Side-chain substitutions in a minibinder directed at a Dechloromonas agitata hemerythrin family protein

A protein surface that mixes hydrocarbon with charge poses a chemical problem: a binder must cover the nonpolar side chains without depriving nearby polar groups of the partners they had in water. The site examined here, on a hemerythrin family protein from Dechloromonas agitata, was such a surface, largely helical and rich in arginine. All structures and binding effects described below were computed, not measured in a laboratory.

Target sequence: MRITWGPDLQLGHRVIDGQHEELINLLNELDGAVAGDGALLADVLRRLDAYVLFHFSTEESLMRSLHQPEWLAAHRDEHRHFIAQMAAVREQARSCPAETVARLAEYLTQWLREHILVSDRRLVLALNQHAAADRLASTR

Starting binder sequence: MSDDEFEERFRRLAERYFGDDEDAFADESSEEFREEFQELMDDYFADYYDEGQDPDEDSYERFDRLARAAYRAR

Backbone model:
Amino acid sequence: MRITWGPDLQLGHRVIDGQHEELINLLNELDGAVAGDGALLADVLRRLDAYVLFHFSTEESLMRSLHQPEWLAAHRDEHRHFIAQMAAVREQARSCPAETVARLAEYLTQWLREHILVSDRRLVLALNQHAAADRLASTR
Amino acid sequence: MSDDEFEERFRRLAERYFGDDEDAFADESSEEFREEFQELMDDYFADYYDEGQDPDEDSYERFDRLARAAYRAR
């Protein structure tokens, strides 16, 4: 499944939006690689794994400024679920038919799109509200 | 922390967890990376936090550019 980067995915935070664009580029590479040779697929999965950890770590660090530990824990659980599914795709890529790997990759792509549009949108709204409140407080 | 020091520490962190080692994404390794990344970010922004401030979006953007540059250099 291929995702077109566009305004419907832009949440309004320059760091998060830039990282989401790169994730979408990597997911589109994965979509193209599932029918290719195994070396190409393994290389795309490795790069996607690394960038996902970097991106999720960035989000979790930004969320600390919101001082909502229950929300942070829930968001980290969503990230942990995706990381576990990525590990499952890597394992399946070694031994399963390309069709099976393609279905798992499509599931990851759909999951990440929903995570961006629901969970990360909520996060960006809160981050932007927090930043606005800090600017007002600093003018006292 | 200087930008050069951050870039070097992040590069070493990335090499530890994102090298050619297939074990990099076990649950335990992913948690260790995220904890070490948080510590590195805390050190990078220590002056903001010592003054009771949160970094602004421009500061996070600079941090992101440095981290991505260090990541690609490996």

The binder had 74 residues and three helices. Each trial altered the working design, meaning the best obtained up to that point, and was judged against it. Substitutions always refer to the binder, and the residues listed as their contacts belong to the target.

Trial 1 introduced p.Tyr71Arg in helix 3, where the tyrosine lay against target Ala50. Per the model, recognition of the target probably remained intact, and the working design was unchanged. The arginine only grazed Ala50, suggesting that the contact made by the ring contributed little.

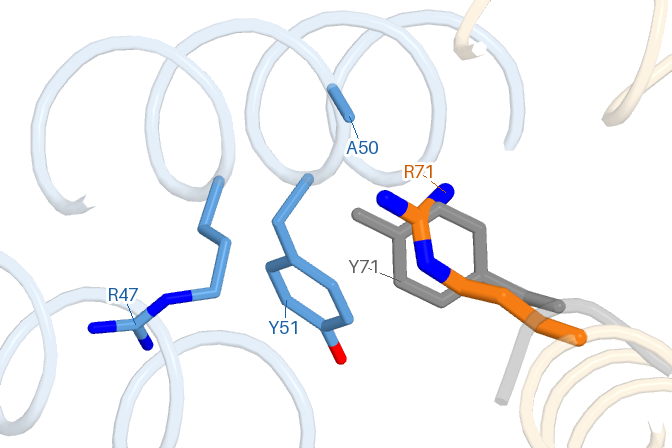
The p.Tyr71Arg substitution near target Arg47, Ala50 and Tyr51, with the old side chain in gray, the new one in orange and target residues in blue. Throughout, dashed lines are the polar contacts of just the one model drawn; the description keeps to bonds found in a majority of the models.

Trial 2 tested p.Phe25Tyr in the loop after helix 1, where the phenylalanine covered target Asp49, Ala50 and Leu53. Binding was predicted to stay about the same, and the substitution was not retained. The tyrosine rested on target Arg90 instead, so one aromatic contact may have compensated for another.

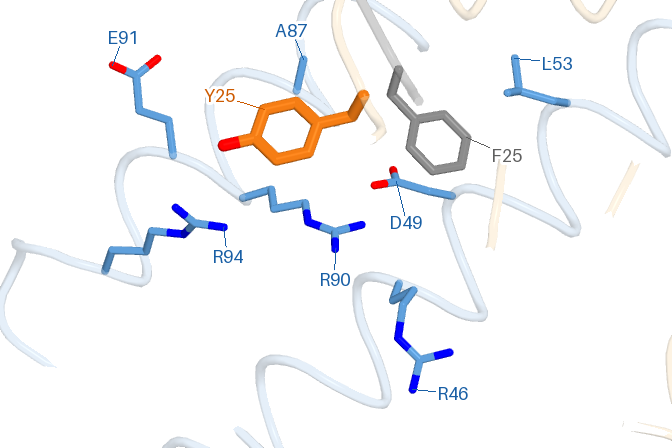
The p.Phe25Tyr substitution with target Asp49, Leu53 and Arg90.

In trial 3, p.Asp64Thr replaced a helix 3 aspartate that touched target Val15 and hydrogen-bonded to Gln19. The variant was expected to bind about equally well and was set aside. Threonine left Val15 but lay against Gln19 and preserved the hydrogen bond, which apparently did not require a negative charge.

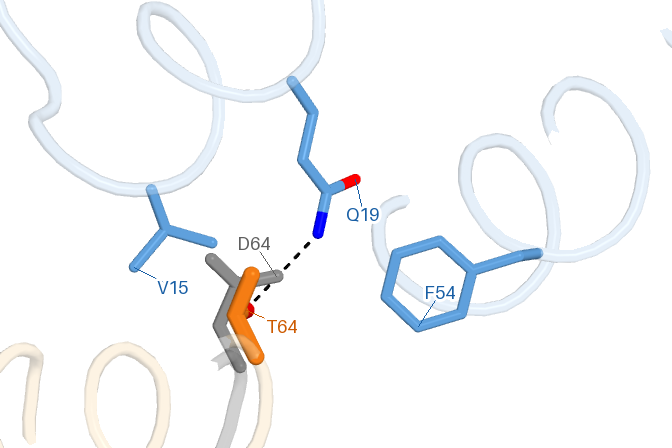
The p.Asp64Thr substitution beside target Val15, Gln19 and Phe54.

Trial 4 made p.Phe33Leu in helix 2, at a ring in contact with target Leu53. The complex was predicted to form about as readily, and Phe33 stayed. Leucine still met Leu53, while neighboring contacts shifted: binder Phe37, for example, exchanged target Ser57 for Leu53. An aliphatic side chain thus seemed an adequate replacement for the ring.

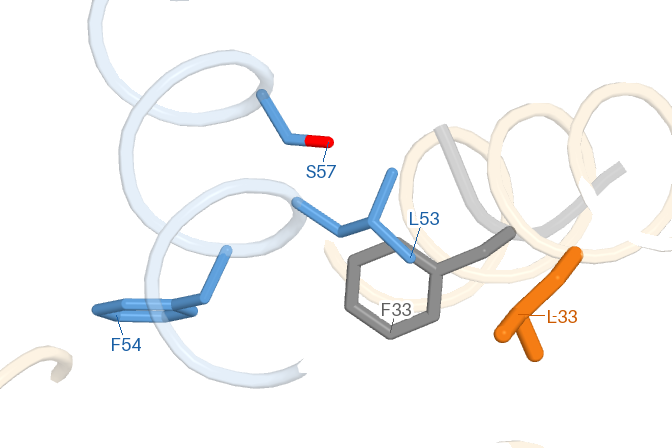
The p.Phe33Leu substitution with target Leu53, Phe54 and Ser57.

Trial 5 concerned p.Ser30Ala, at a helix 2 serine that also adjoined target Leu53. It was classified as affinity-enhancing in the prediction and entered the working design. Alanine kept the contact, and binder Arg68 newly reached target Tyr51. A methyl group plausibly suited the leucine better than a hydroxyl did, and alanine also favors helix formation.

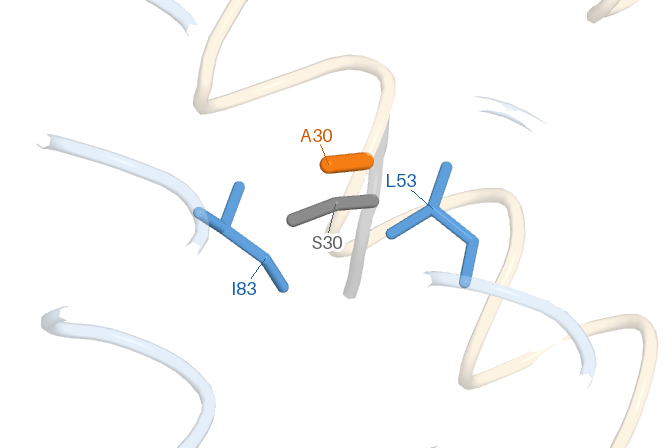
The p.Ser30Ala substitution near target Leu53 and Ile83.

Trial 6 introduced p.Phe37Asn in helix 2, whose ring lay across target Phe54 and Ser57. Per the model, recognition was probably severely impaired, and the variant was discarded. No reliable arrangement of the complex emerged. A short, polar amide presumably could not replace the broad nonpolar surface offered to Phe54.

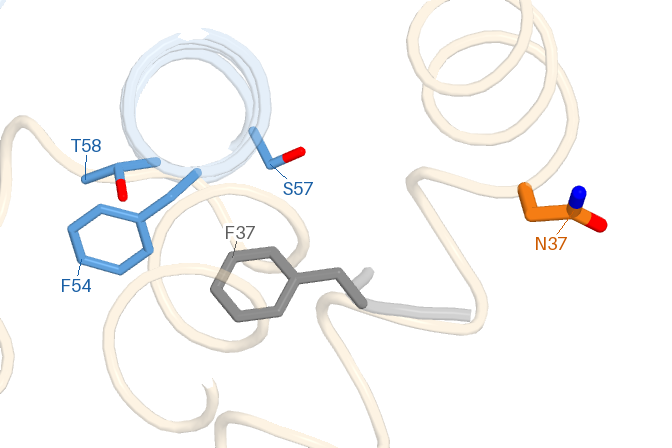
The p.Phe37Asn variant superposed on the earlier design's pose, with target Phe54, Ser57 and Thr58.

In trial 7, p.Asp27Ala replaced a helix 2 aspartate that brushed target Ile83 and Ala84. Predicted binding was essentially unchanged, so the working design stood. Alanine made no persistent contact, although binder Tyr71 gained a hydrogen bond to the backbone of target Arg47. Position 27 appeared to be peripheral.

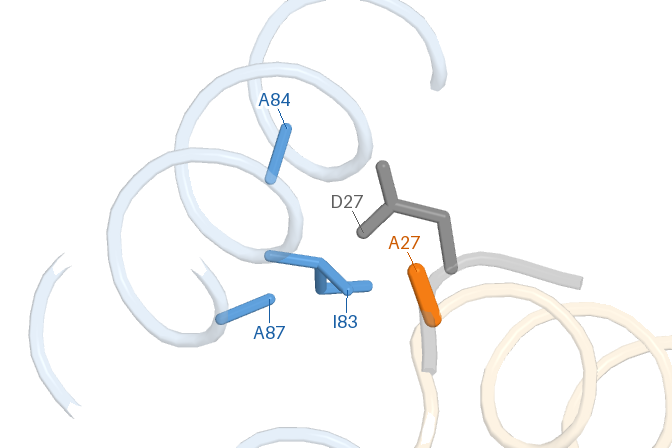
The p.Asp27Ala substitution near target Ile83, Ala84 and Ala87.

Trial 8 combined p.Asp58Ser and p.Tyr71Lys in helix 3. The aspartate formed a salt bridge with target Arg14, and the tyrosine rested on Ala50. The variant was expected to bind far worse and was rejected. Its position on the target could not be assigned with confidence. Because position 71 had tolerated a positive charge in trial 1, loss of the salt bridge was the likelier cause, although the pair did not isolate it.

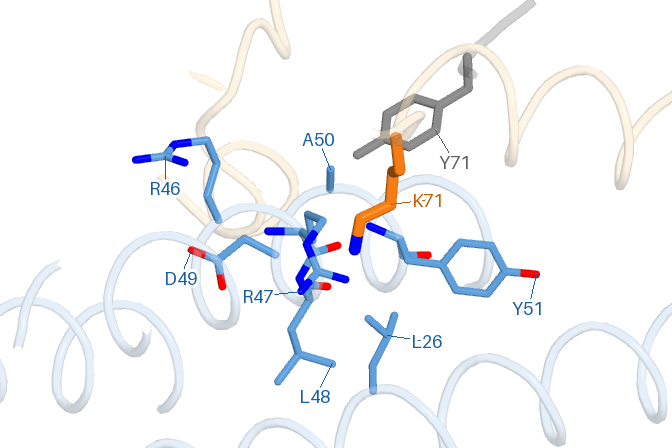
The p.Tyr71Lys site of the variant, laid onto the earlier design's pose, with target Arg47, Ala50 and Tyr51.

Trial 9 paired p.Asp54Glu, in the loop before helix 3, with p.Glu61Asn in that helix. The aspartate touched target Ser65, while the glutamate paired with Arg14 and contacted Val15. The complex was predicted to form much less readily, and neither substitution was kept. The binder had no dependable placement. Removing a charge beside Arg14 or lengthening the loop side chain could each have been responsible.

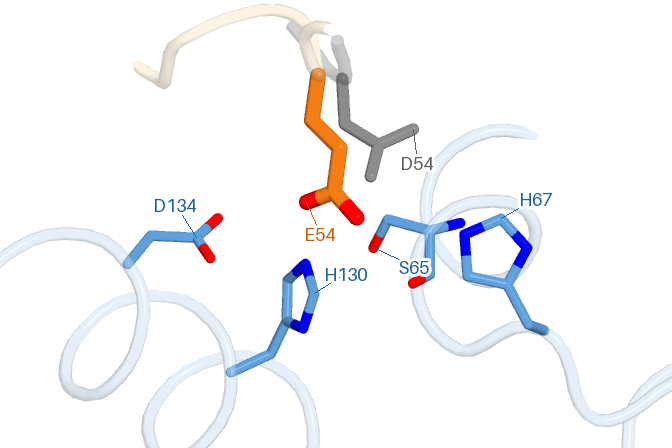
The p.Asp54Glu site of the variant, laid onto the earlier design's pose, with target Ser65, His130 and Asp134.

Trial 10 joined p.Gln38Ser in helix 2 with p.Asp58Glu in helix 3, at residues that respectively touched target Ser61 and paired with Arg14. The combination was classified as affinity-reducing in the prediction and was dropped. Neither new residue held a consistent contact, and binder Phe25, Arg34 and Arg68 lost contacts as well. Serine may have been too short, and glutamate, despite its charge, poorly positioned for Arg14, but their shares of the loss were unresolved.

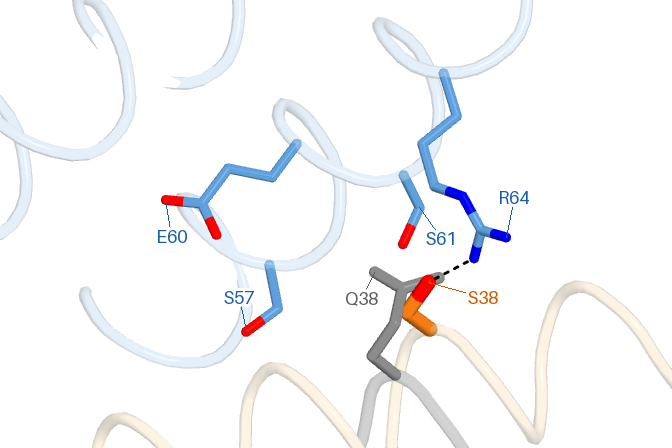
The p.Gln38Ser substitution with target Ser57, Glu60, Ser61 and Arg64.

Trial 11 introduced p.Phe10Leu and p.Phe18Lys in helix 1. Binder Phe10 only skimmed target Phe54, whereas Phe18 covered Ala50 and Leu53. Per the model, the pair probably impaired recognition, and both rings were retained. The leucine had no stable contact, the lysine merely grazed target Arg46, and binder Gln38 left target Ser61. Exchanging nonpolar cover for a positive charge near an arginine was a plausible cause, though it was not tested alone.

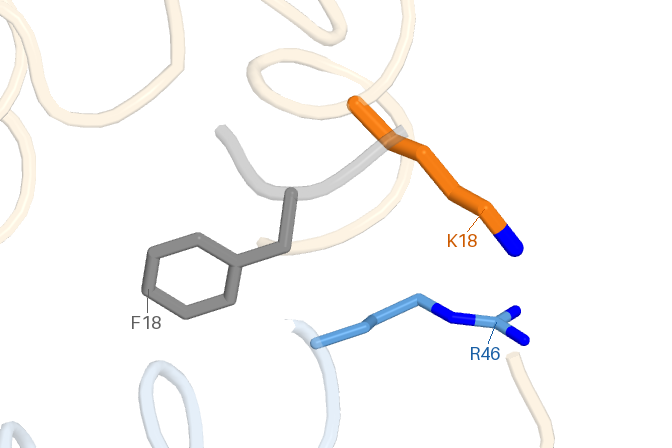
The p.Phe18Lys site near target Arg46, with the old binder laid onto the new pose.

Trial 12 returned to p.Tyr71Arg, now with Ala30 present and the tyrosine still against target Ala50. The substitution was predicted to strengthen binding and joined the working design. The arginine only lightly touched target Tyr51, which binder Arg68 released. Elsewhere, binder Asp23 paired with target Arg94, binder Phe37 reached target Thr58, and binder Gln38 hydrogen-bonded to the backbone of target Ser57. Given the neutral result of trial 1, the gain may have reflected a resettling of the interface, and the arginine's own contact did not explain it.

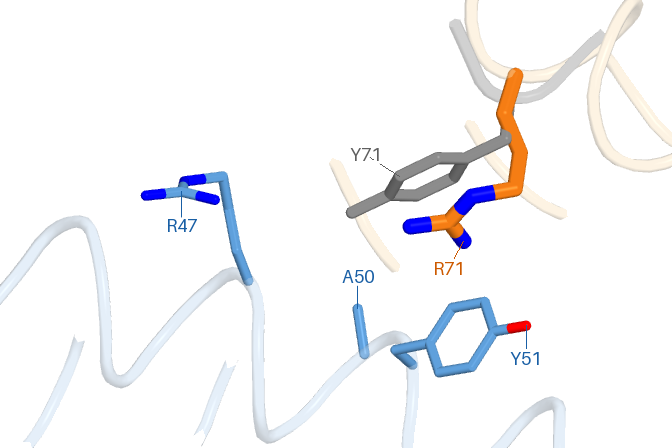
The p.Tyr71Arg substitution with target Arg47, Ala50 and Tyr51.

In trial 13, p.Phe33His replaced the helix 2 ring adjoining target Leu53. The variant was expected to bind much worse and was not adopted. No trustworthy binding geometry was obtained. Since leucine had been tolerated and the polar imidazole was not, hydrophobicity probably mattered more here than aromaticity.

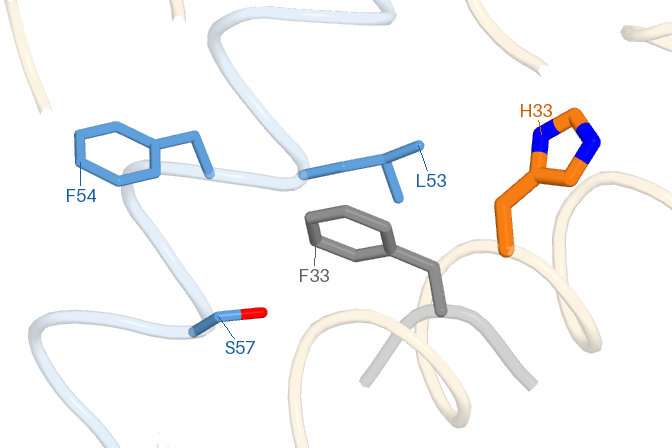
The p.Phe33His substitution beside target Leu53, Phe54 and Ser57.

Trial 14 made p.Arg34Trp in helix 2. The arginine touched target Leu53 and formed a salt bridge with Glu60, but lay near the like charges of Arg76 and Arg80. The complex was predicted to form far less readily, and the working design was unchanged. Tryptophan spread across target Leu53, Glu60, Arg76, His79, Arg80 and Ile83. However, binder Phe18, Glu31 and Phe37 lost their respective contacts with target Leu53, Arg76 and Thr58. The rigid indole may have disturbed the surrounding fit, so that broader local contact did not make a better interface.

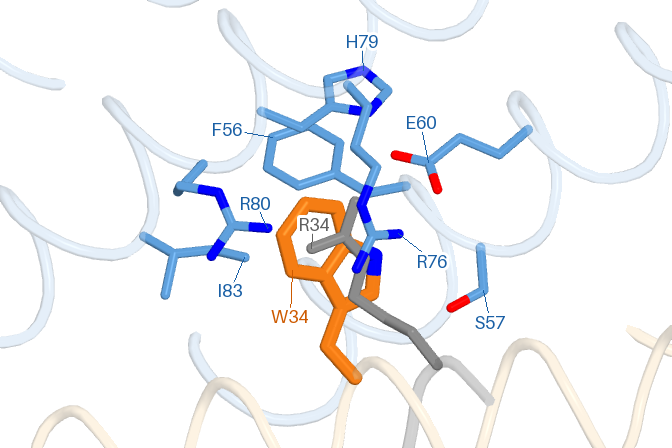
The p.Arg34Trp substitution among target Glu60, Arg76, His79, Arg80 and Ile83.

Trial 15 combined p.Asp42Val in helix 2 with p.Tyr60Ile in helix 3. The aspartate paired with target Arg64, and the tyrosine lay on Ser61 and Leu62 while hydrogen-bonding to Ser61. The pair was classified as strongly affinity-reducing in the prediction and was discarded. The binder's placement became uncertain. Neither branched hydrocarbon could reproduce the polar interaction it replaced, and either loss might have accounted for the result.

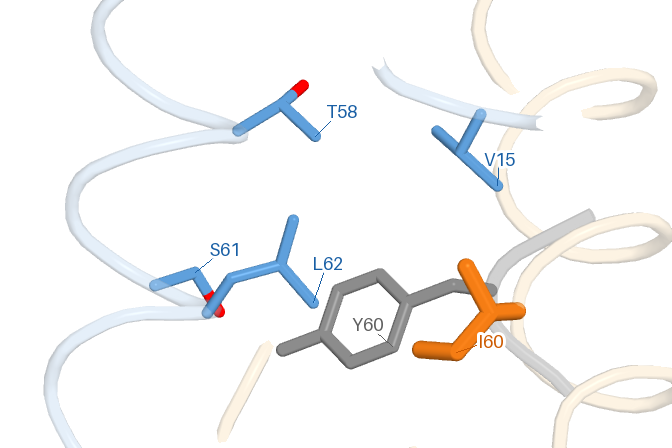
The p.Tyr60Ile site of the variant, superposed on the earlier design's pose, with target Thr58, Ser61 and Leu62.

Trial 16 tested p.Phe25Gln at the loop ring covering target Asp49, Ala50 and Leu53. Per the model, recognition was probably impaired, and Phe25 stayed. Glutamine found no lasting contact, and the salt bridges from binder Asp23 and Glu31 to target Arg94 and Arg76 disappeared. Together with the tolerance for tyrosine, this suggested a need for a broad ring.

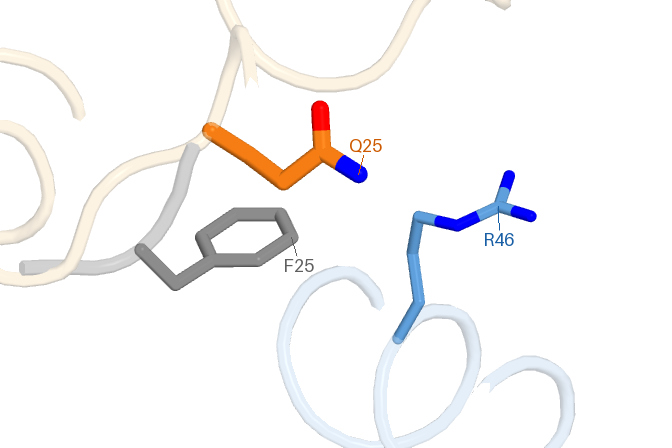
The p.Phe25Gln site near target Arg46, with the old binder laid onto the new pose.

In trial 17, p.Phe63Gln replaced a helix 3 ring seated against target Phe54 and Thr58. Binding was predicted to weaken greatly, and the substitution was rejected. The complex could not be modelled with confidence. As at binder position 37, an amide appeared to be a poor substitute for an aromatic partner of target Phe54.

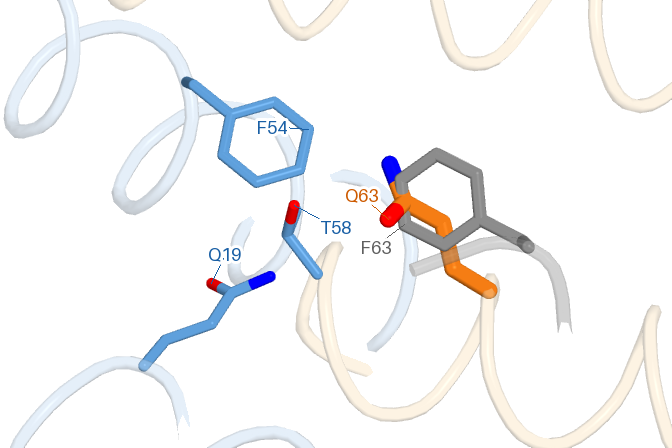
The p.Phe63Gln variant laid onto the earlier design's pose, with target Gln19, Phe54 and Thr58.

Trial 18 introduced p.Asp58Leu at the helix 3 aspartate paired with target Arg14. The variant was expected to bind far worse and was not carried forward. No well-defined complex resulted. Leucine resembles aspartate in shape but lacks its charge, so this single substitution pointed to the salt bridge and supported the interpretation of trial 8.

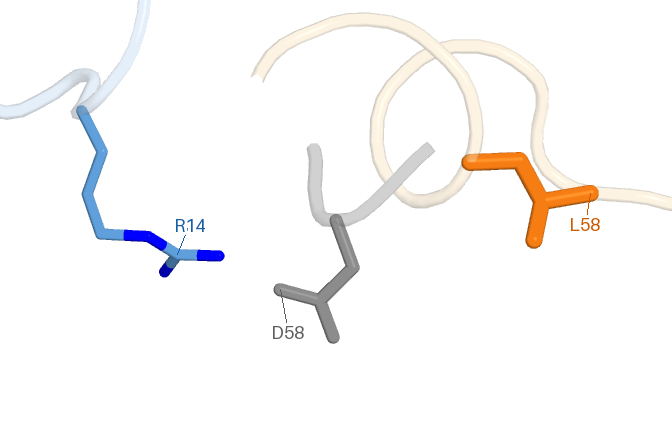
The p.Asp58Leu variant superposed on the earlier design's pose, with target Arg14.

Trial 19 combined p.Arg34Met and p.Met41Ile in helix 2. The arginine touched target Leu53 and paired with Glu60 close to Arg76 and Arg80, while the methionine only grazed Ser61. The complex was predicted to form more readily, and both substitutions entered the working design. Met34 lay against target Leu53, Phe56, Ser57 and Arg80, and Ile41 against Ser57 and Ser61, although binder Asp23 and Phe37 released target Arg94 and Thr58. Flexible methionine may have relieved charge repulsion without the bulk of tryptophan, and isoleucine may have improved packing, but neither could be credited alone.

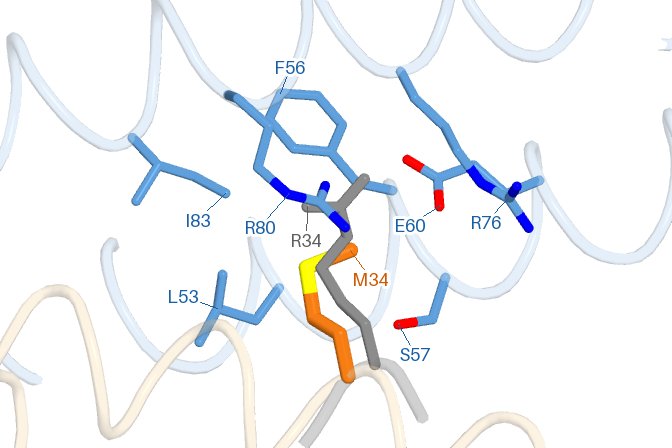
The p.Arg34Met substitution with target Leu53, Phe56, Ser57, Glu60 and Arg80.

The best design overall carried p.Ser30Ala, p.Arg34Met, p.Met41Ile and p.Tyr71Arg. It was predicted to bind far better than the starting design, with a confidently modelled interface.

Final binder sequence: MSDDEFEERFRRLAERYFGDDEDAFADESAEEFMEEFQELIDDYFADYYDEGQDPDEDSYERFDRLARAARRAR

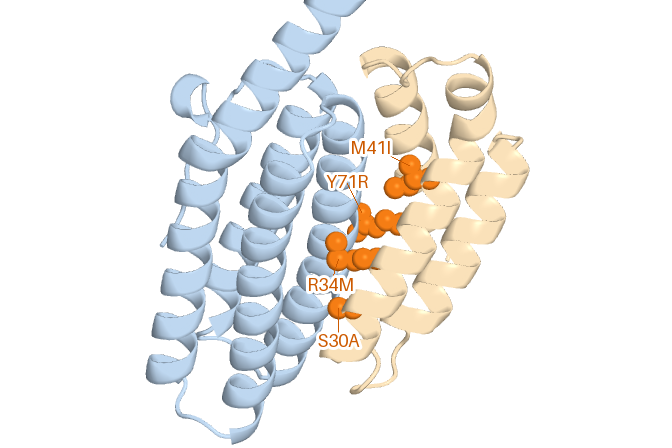
The whole final complex, with the target in pale blue, the binder in pale orange and side chains that differ from the start as orange spheres.

Taken together, the predictions favored nonpolar cover over target Leu53 and Phe54. Leu53 was served by binder Phe18, an aromatic ring at position 25, alanine at 30, phenylalanine or leucine at 33, and methionine at 34, the last adopted jointly with Ile41 against target Ser57 and Ser61. Target Phe54 was best met by phenylalanines at binder positions 37 and 63.

Around this patch, the predictions favored acidic partners for target arginines, most clearly binder Asp58 for Arg14. They also favored retaining binder Asp42, Asp54, Tyr60 and Glu61, although these were altered only in pairs. Binder position 27 tolerated alanine, position 64 tolerated a neutral hydrogen-bonding partner for target Gln19, and arginine at 71 helped only once Ala30 was present. The changes to avoid, on this computed evidence, were polar replacements for the rings covering the nonpolar patch, loss of the negative charge facing target Arg14, and a side chain as bulky as tryptophan at binder position 34.